Side-chain replacements in a minibinder designed against an Rpb5 domain protein

The target was a bacterial RNA polymerase subunit H/Rpb5 C-terminal domain-containing protein.

Target sequence: MDDPHHAMWEKALENLQLMMLNRGYVFLRKKDDVYLIYGNTDNQKIIVWCYEAEKLNIDGIKEFICVLEKDRYRHGIIIYQNTMTSSTKKVLDNLYKFCIELFLLKELQYDLTKFRYFCVHEKMNPEQAKQVREKFGTSLPNMLKTDVVSRYYHFQKNDVIRIVRRNGTITYRVVK

Starting binder sequence: RRFDWERVLIAGLDPEFRRAITELARKTGKSVMAVYEEMLAIAQRQGRLNKEALIELAKEELRR

Predicted complex (target, then binder):
């Protein structure tokens, strides 16, 4: 009989795997049963921390920072269950040395790309972005870095994003 | 006891790749994870650590 809590983690990790593949990252290995290591063709790595404790606190964050420094990661993802303290959130937001993404366990229960109205999004490379900016100038609409799609692909400020609409129309946005 | 990572990994793979490494595992008597790790090692050695390269490698190995 499956434990519902265990099933939630397995679903979240399935959807994490899909998300990482859609970012161009493949699974490399587990570490210490709680870390998943992903890598891409450019030898960039992301460490994913499966944080099973009830509350994400500063002591937990200190442990993660030690892992990031020891193993030379600059980019981490924390999957956490319920809450974190506001002081913990502030510490994470002010860690300029590292890029740390946060995902609730519950938001990883679904694959964003399967939503009925999901449109294909693609980040333009520098040459493509230059061509788009030359063609459309300052008339490009925005999308937020905090948008759920931006978080899914980890889009950064000033990225130019190509969107294929349901009717086949191509539009572009700039991440803010 | 931890998550059944093999099941999670397989469920999150591209369907074409999943079919290829599952068939390779059956033909060779290896686990699916052992086949996956072999494909990773080859892709890494070739400087092509991405989904498309892994699919191509698995399909090529099936033809042998």
């Amino acid at each position: 009989m499956d434990d519902p809590h265990h099933a939630m983690w397995e679903k979240a990790l399935e959807n994490l795997q899909l998300m990482m593949l859609n970012r161009g990252y493949v699974f490399l290995r587990k570490k210490d049963d709680v870390y998943l290591i992903y890598g891409n063709t450019d030898n960039q790595k992301i460490i994913v921390w499966c944080y099973e404790a009830e509350k994400l606190n500063i002591d937990g964050i200190k442990e993660f920072i030690c892992v990031l420094e020891k193993d030379r990661y600059r980019h981490g993802i924390i999957i956490y269950q319920n809450t974190m303290t506001s002081s913990t959130k502030k510490v994470l937001d002010n860690l300029y040395k590292f890029c740390i993404e946060l995902f609730l366990l519950k938001e990883l229960q679904y694959d964003l790309t399967k939503f009925r109205y999901f449109c294909v999004h693609e980040k333009m490379n520098p040459e493509q972005a230059k061509q788009v900016r030359e063609k459309f100038g300052t008339s490009l609409p925005n999308m937020l870095k905090t948008d759920v799609v931006s978080r899914y692909y980890h889009f950064q400020k000033n990225d130019v994003i190509r969107i294929v609409r349901r009717n086949g129309t191509i539009t572009y946005r700039v991440v803010k | 006891r931890r998550f059944d990572w093999e099941r999670v990994l397989i469920a999150g793979l591209d369907p074409e790749f999943r079919r290829a490494i599952t068939e390779l595992a059956r033909k060779t008597g290896k686990s699916v994870m052992a086949v996956y790790e072999e494909m990773l090692a080859i892709a890494q050695r070739q400087g092509r650590l991405n989904k498309e390269a892994l699919i191509e490698l698995a399909k090529e190995e099936l033809r042998r």

All structures and effects described here were predicted by a model, and none was tested experimentally.

The first mutant carried tyrosine in place of the binder's Leu49, a loop residue that packed against target Val26, Leu28 and Asn40 and hydrogen-bonded through its backbone to target Thr41. Relative to the parent, the replacement was predicted to be highly detrimental to binding. No reliable complex emerged. A rigid ring may have been too bulky where the two backbones approached so closely.

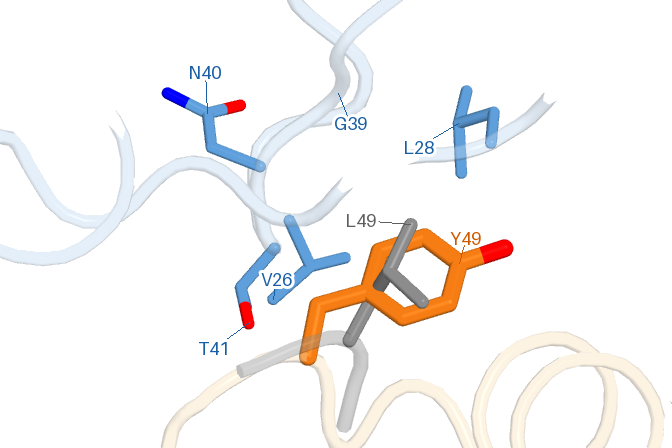
Tyrosine in place of binder Leu49, overlaid on the parent's pose near target Val26, Leu28 and Thr41, with the old side chain gray, the new one orange and target residues blue. The close-ups each come from a single predicted structure, whose polar contacts are dashed; some don't hold up in repeat predictions, and the text doesn't count them.

Lysine was introduced in place of Leu54, which rested on target Val26 from the binder's fourth helix. This made the binder engage the target far worse in the model. Its placement became uncertain, plausibly because a charged, flexible chain could not reproduce leucine's nonpolar fit against valine.

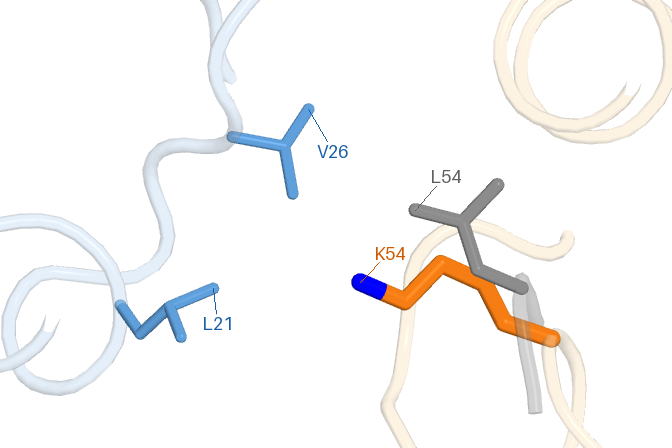
Lysine in place of binder Leu54, with target Leu21 and Val26.

Another mutant had tyrosine in place of Leu40, a third-helix residue of the binder lying against target Leu28. Predicted affinity was greatly lowered. The model found no convincing arrangement, suggesting that this leucine-to-leucine contact could not accommodate a larger ring with a polar tip.

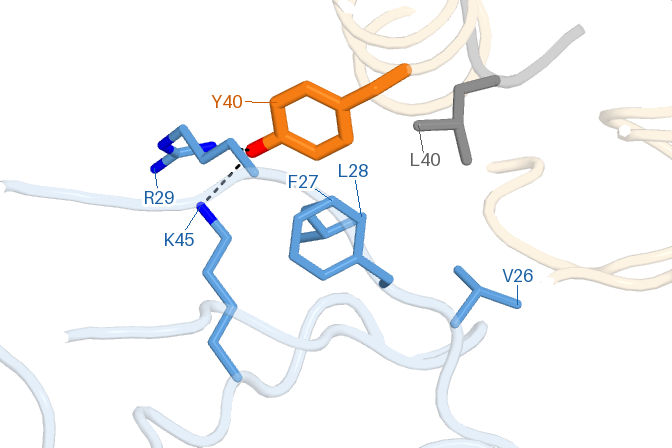
Tyrosine in place of binder Leu40, with target Val26, Phe27, Leu28 and Arg29.

Glycine in place of Phe3, glutamine in place of Leu49 and glutamate in place of Lys51 were combined in the binder. Phe3 had covered target Trp9, Glu10 and Leu13, Leu49 had sat beside target Val26, Leu28, Asn40 and Thr41, and Lys51 had grazed target Leu21 and Val26. The set was expected to weaken binding severely. No dependable structure resulted. Losing nonpolar surface at separate sites was a possible cause, but no single replacement could be blamed.

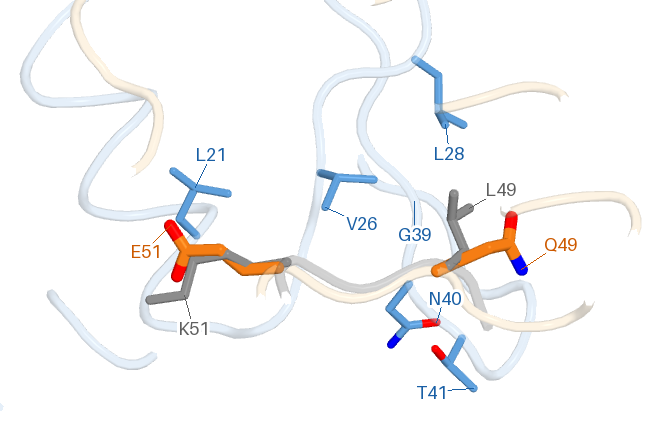
Glutamine and glutamate in place of binder Leu49 and Lys51, overlaid on the parent's pose near target Leu21, Val26, Leu28 and Thr41.

Methionine was tried in place of the binder's Tyr36, which reached from the third helix to pack on target Phe27 and hydrogen-bond to its backbone. The computed effect was to weaken binding sharply. The complex was poorly defined. Although hydrophobic, methionine offered neither an aromatic face nor a hydroxyl to pair with the target's strand.

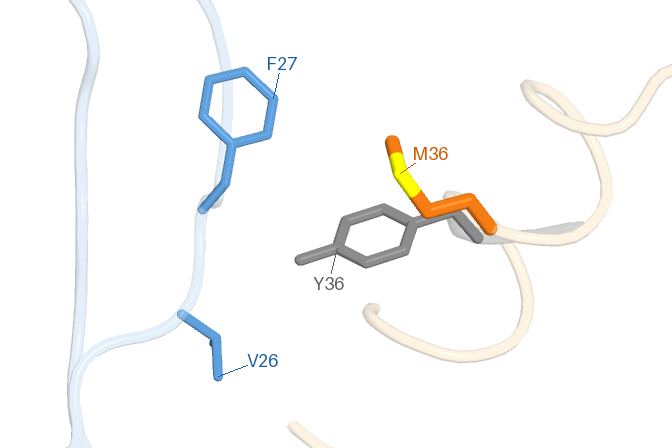
Methionine in place of binder Tyr36, overlaid on the parent's pose near target Val26 and Phe27.

One mutant combined tyrosine in place of Arg2, leucine in place of Asp4 and asparagine in place of Val8. The binder's Arg2 had touched target Asp33, its Asp4 backbone had hydrogen-bonded to target Glu10, and its Val8 had packed on target Glu10, Leu13 and Glu14. With these replacements, binding was predicted to be poorer. Tyr2 and Leu4 made only glancing contact, while Asn8 kept target Glu10 and Leu13, bonding to the Glu10 backbone, but lost Glu14. A hydrogen bond to target Thr41 shifted from binder Asn50 to the Gly47 backbone. Looser packing on the target's helix may have outweighed the new bonds.

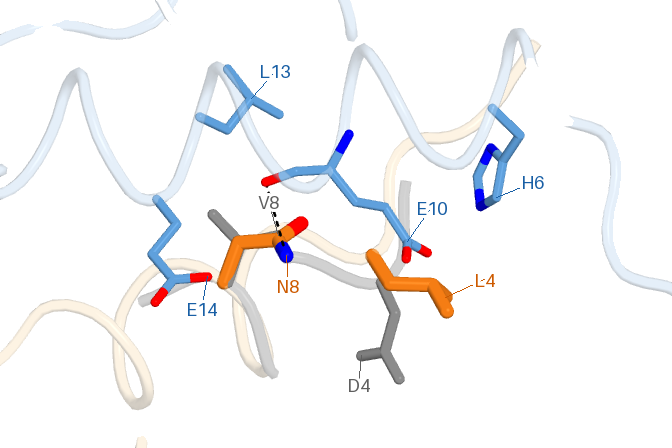
Asparagine and leucine in place of binder Val8 and Asp4, with target His6, Glu10, Leu13 and Glu14.

Valine was put in place of Leu54, the binder's contact with target Val26. The replacement was judged likely to be very detrimental to binding. No trustworthy pose was obtained. Together with the lysine result, this suggested that the position needed leucine's reach as well as its nonpolar character.

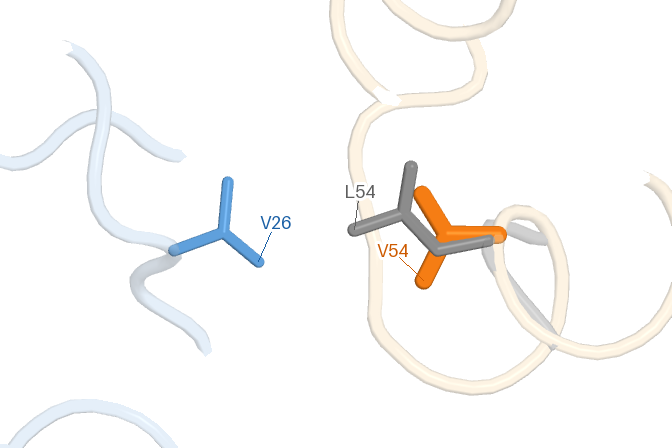
Valine in place of binder Leu54, overlaid on the parent's pose near target Val26.

The next mutant had tryptophan in place of Phe3, valine in place of Leu13 and phenylalanine in place of Tyr36. The binder's Phe3 had packed on target Trp9, Glu10 and Leu13, its own Leu13 had brushed target Gln17 and Leu21, and its Tyr36 had held target Phe27. These changes made it a much poorer binder in the prediction. It could not be placed with confidence. Removing the Tyr36 hydroxyl was one candidate cause and crowding at position 3 another, and the mutant did not separate them.

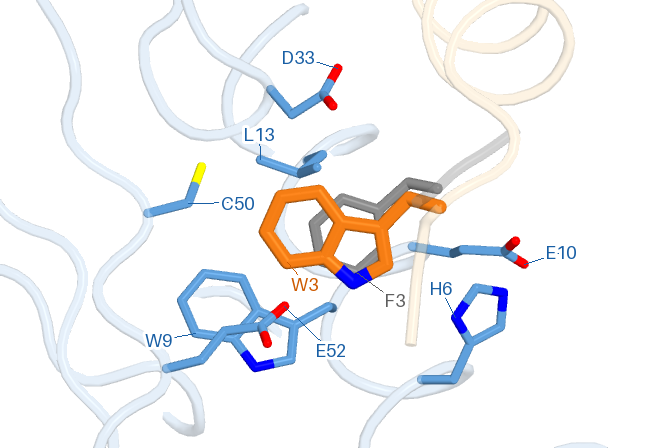
Tryptophan in place of binder Phe3, with target His6, Trp9, Glu10 and Leu13.

Isoleucine in place of Val8, glutamine in place of Asp14 and methionine in place of Leu49 were introduced together. The binder's Val8 had lain on target Glu10, Leu13 and Glu14, its loop residue Asp14 had lacked a steady partner, and Leu49 had met target Val26, Leu28, Asn40 and Thr41. Modelled affinity was raised, and this mutant became the parent. Ile8 kept valine's partners, and Gln14 packed on target Leu18 and hydrogen-bonded to target Asn22. Met49 lost target Val26 but retained the other contacts, while binder Arg7 gained a salt bridge to target Glu14. Wider coverage of the target's helix may have helped, though the individual contributions were unresolved.

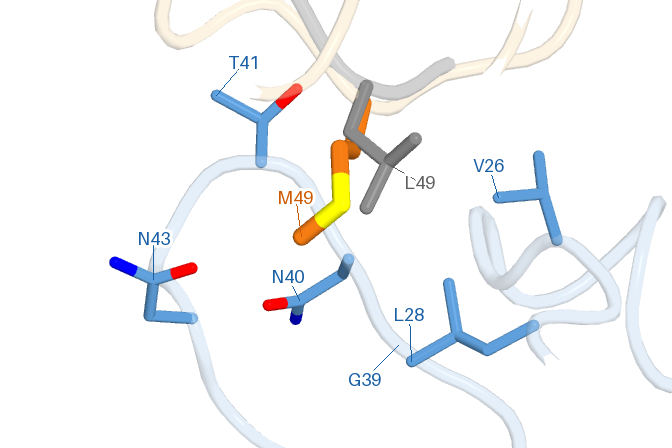
Methionine in place of binder Leu49, with target Val26, Leu28, Asn40 and Thr41.

Glutamate was then placed at the position of Ile8, which packed from the binder's first helix on target Glu10, Leu13 and Glu14. This was expected to weaken binding greatly. No credible complex formed, probably because a negative charge now faced acidic neighbors and covered the target's leucine poorly.

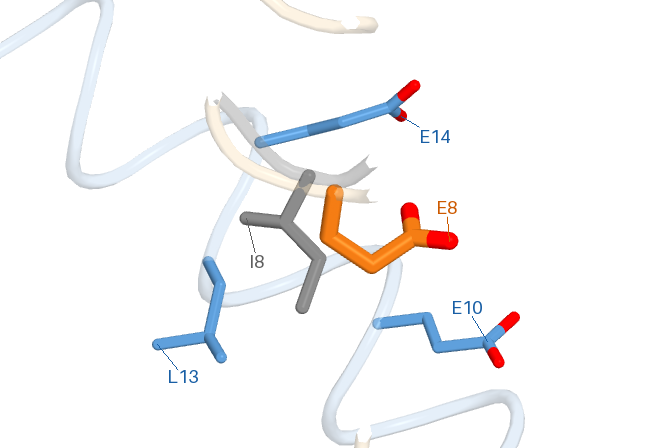
Glutamate in place of binder Ile8, with target Glu10, Leu13 and Glu14.

A further mutant carried methionine in place of Arg1, histidine in place of Phe3 and leucine in place of Phe17. In the parent, Arg1 formed a salt bridge with target Asp3, Phe3 packed on target His6, Trp9, Glu10 and Leu13, and Phe17 skimmed target Leu21. Their combined effect in the model was to weaken binding. Met1 touched target His6, and both Met1 and His3 hydrogen-bonded to target Glu52, but His3 lost target Trp9 and Leu13. Leu17 had no steady contact, while binder Met49 reached target Val26. The hydrophobic packing lost at position 3 was a plausible but unisolated cause.

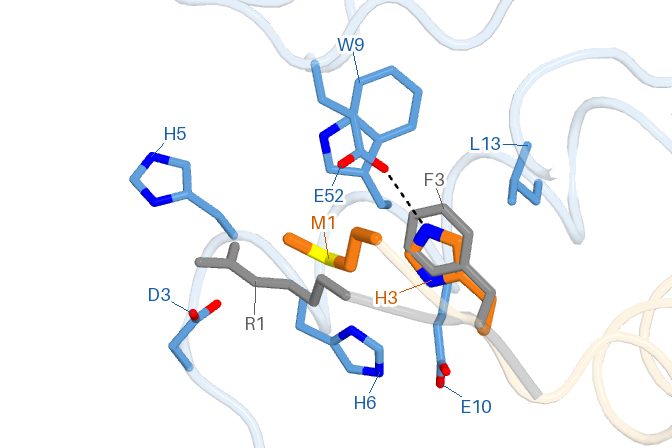
Histidine and methionine in place of binder Phe3 and Arg1, with target Asp3, His6, Trp9, Leu13 and Glu52.

Glutamine was examined in place of Tyr36, the binder residue bonded to and packed on target Phe27. With it, binding was predicted to be far poorer. The model settled on no clear pose. Glutamine could donate a hydrogen bond, but presumably lacked tyrosine's reach and flat packing surface.

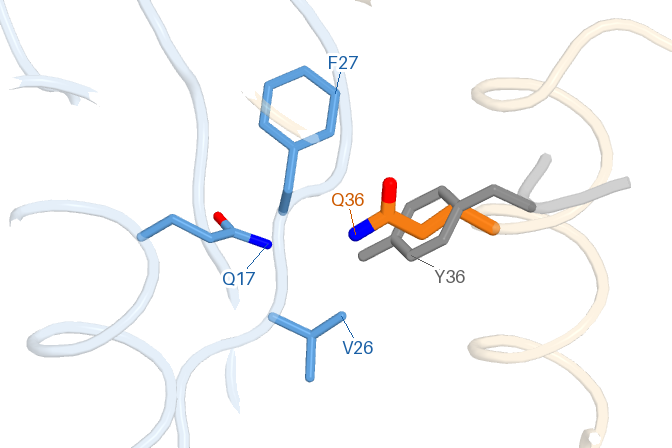
Glutamine in place of binder Tyr36, with target Gln17, Val26 and Phe27.

Serine in place of the binder's terminal Arg1 removed the side chain paired with target Asp3. The replacement was predicted to be beneficial for binding and was carried forward. Ser1 only brushed target Lys30 and Asp33, so the contacts did not explain the gain, although the salt bridge appeared dispensable.

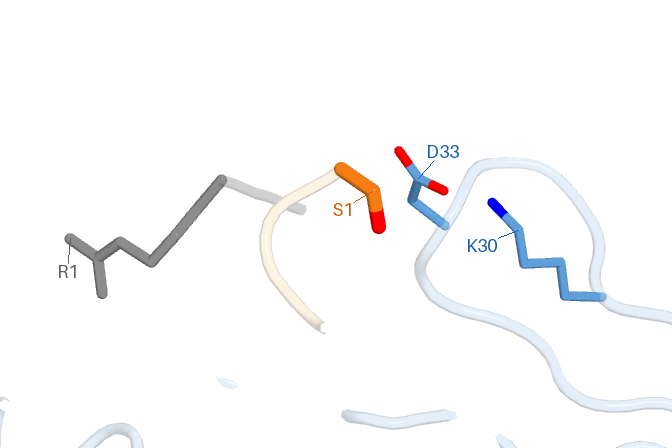
Serine in place of binder Arg1 near target Lys30 and Asp33, with the earlier binder overlaid on the new pose.

Phenylalanine was introduced in place of Leu9, a first-helix residue of the binder that touched target Phe27. It made the binder engage the target better in the model, and this mutant became the parent. Phe9 packed on both target Phe27 and Gln17, and the backbones of binder Phe9 and Gly12 hydrogen-bonded to that glutamine. Binder Trp5 gained contact with target Phe27 and lost target Leu13. The larger nonpolar ring probably filled the space between the target's helix and strand more completely.

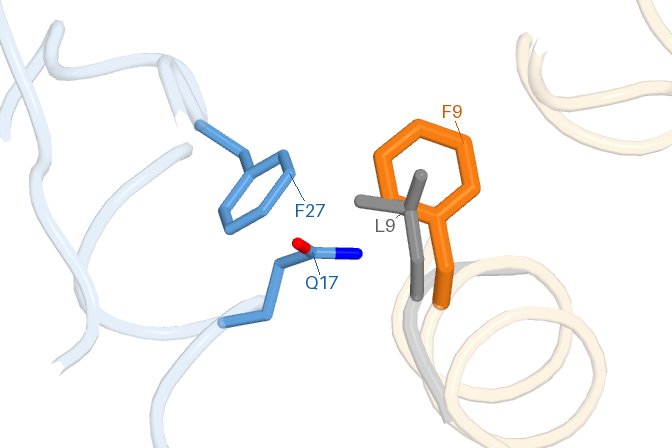
Phenylalanine in place of binder Leu9, with target Gln17 and Phe27.

Aspartate was tried in place of Gln44, a third-helix residue of the binder with no steady target contact. Predicted affinity was neither appreciably raised nor lowered, and the parent was retained. Asp44 also stayed clear of the target, which likely explained the tolerance. Elsewhere, the binder's Gly47 backbone gained a hydrogen bond to target Thr41, and its Lys51 lost one to target Asn22.

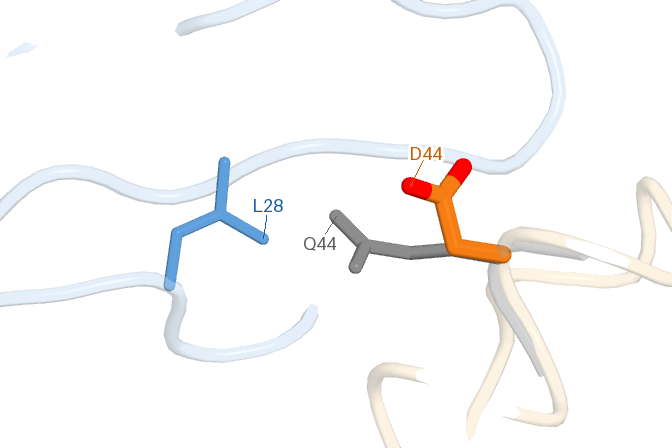
Aspartate in place of binder Gln44, with target Leu28.

Histidine was put in place of the binder's Phe9, which lay against target Gln17 and Phe27. This was expected to weaken binding markedly. No well-defined complex was found. Since leucine had served here and phenylalanine had done better, the site seemed to need hydrophobic bulk, which a small polar ring did not supply.

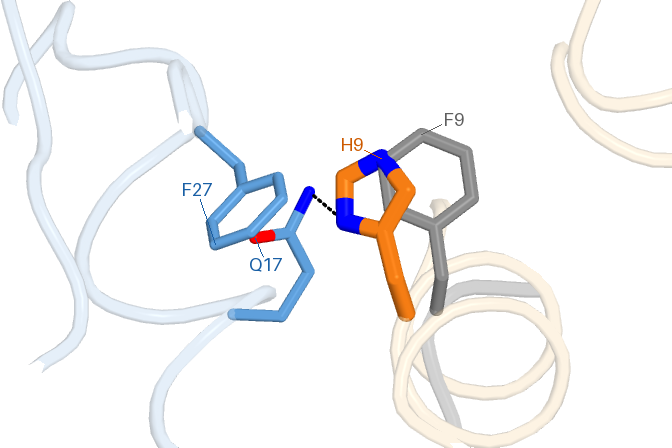
Histidine in place of binder Phe9, with target Gln17 and Phe27.

Another mutant had isoleucine in place of the binder's Gln14, which packed on target Leu18 and Leu21 and hydrogen-bonded to target Asn22. The computed effect was to leave binding about as it was, and the parent was kept. Ile14 touched those residues only lightly, and binder Gly12, Phe17 and Met49 lost contacts with target Gln17, Leu21 and Leu28, respectively. Why these losses cost so little was unclear, but the glutamine's hydrogen bond did not appear essential.

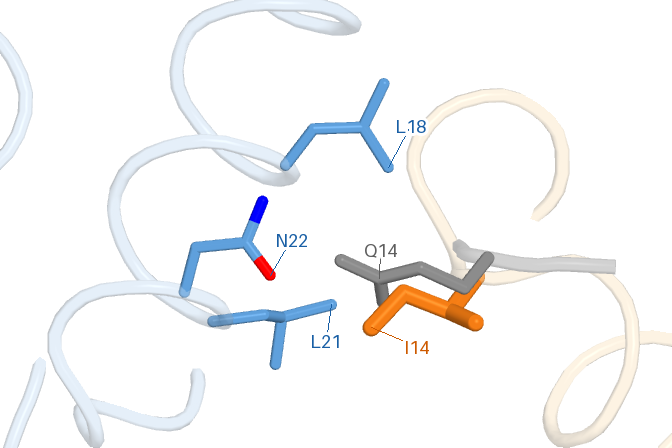
Isoleucine in place of binder Gln14, with target Leu18, Leu21 and Asn22.

Methionine in place of Tyr36 was tested again in the current parent, where the tyrosine still packed on target Phe27 and bonded to its backbone. Binding was predicted to be much poorer. The pose was again unreliable, suggesting that gains elsewhere could not compensate for the missing ring and hydroxyl.

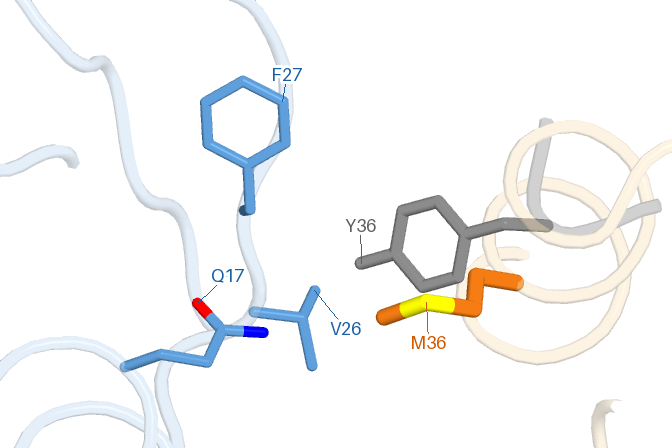
Methionine in place of binder Tyr36, with target Gln17, Val26 and Phe27.

Alanine in place of Phe3, methionine in place of Gln14 and aspartate in place of Tyr36 were combined in the binder. The original residues had contacted, respectively, the target's His6, Trp9, Glu10 and Leu13, its Leu18, Leu21 and Asn22, and its Phe27. Relative to the parent, the set was predicted to be strongly detrimental to binding. No convincing complex remained. Removing both aromatic side chains was the likeliest cause, although neither was isolated here.

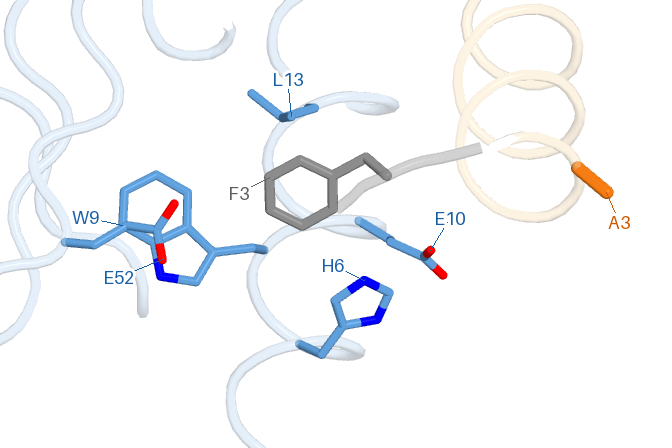
Alanine in place of binder Phe3, overlaid on the parent's pose near target His6, Trp9, Glu10 and Leu13.

The best design carried serine in place of Arg1, isoleucine in place of Val8, phenylalanine in place of Leu9, glutamine in place of Asp14 and methionine in place of Leu49. Its interface was modelled with confidence, and it was predicted to bind far better than the starting design.

Final binder sequence: SRFDWERIFIAGLQPEFRRAITELARKTGKSVMAVYEEMLAIAQRQGRMNKEALIELAKEELRR

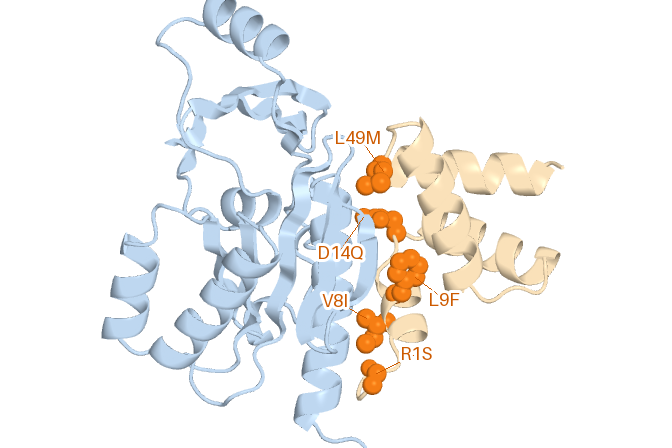
The final complex, with the target pale blue, the binder pale orange and side chains that differ from the start shown as orange spheres.

Overall, the predictions favored a binder that covered both the target's N-terminal helix and its strand around Val26 to Leu28. On the strand side, they favored tyrosine at binder position 36 for its ring and hydrogen bond to target Phe27, and phenylalanine at 9, with Trp5 and Met33 packing on the same target residue. They also favored leucines at binder positions 40 and 54, against target Leu28 and Val26, and methionine or leucine at 49, with its backbone bonded to target Thr41.

On the helix side, they favored a branched nonpolar residue at binder position 8 and, less certainly, phenylalanine at 3, which was only ever replaced in combination. Binder Arg7 complemented target Glu10 and Glu14, while positions 1, 14 and 44 tolerated change. The predictions argued against acid at binder position 8, a polar ring at 9, tyrosine at 40 or 49, a shorter or charged residue at 54, and giving up Tyr36.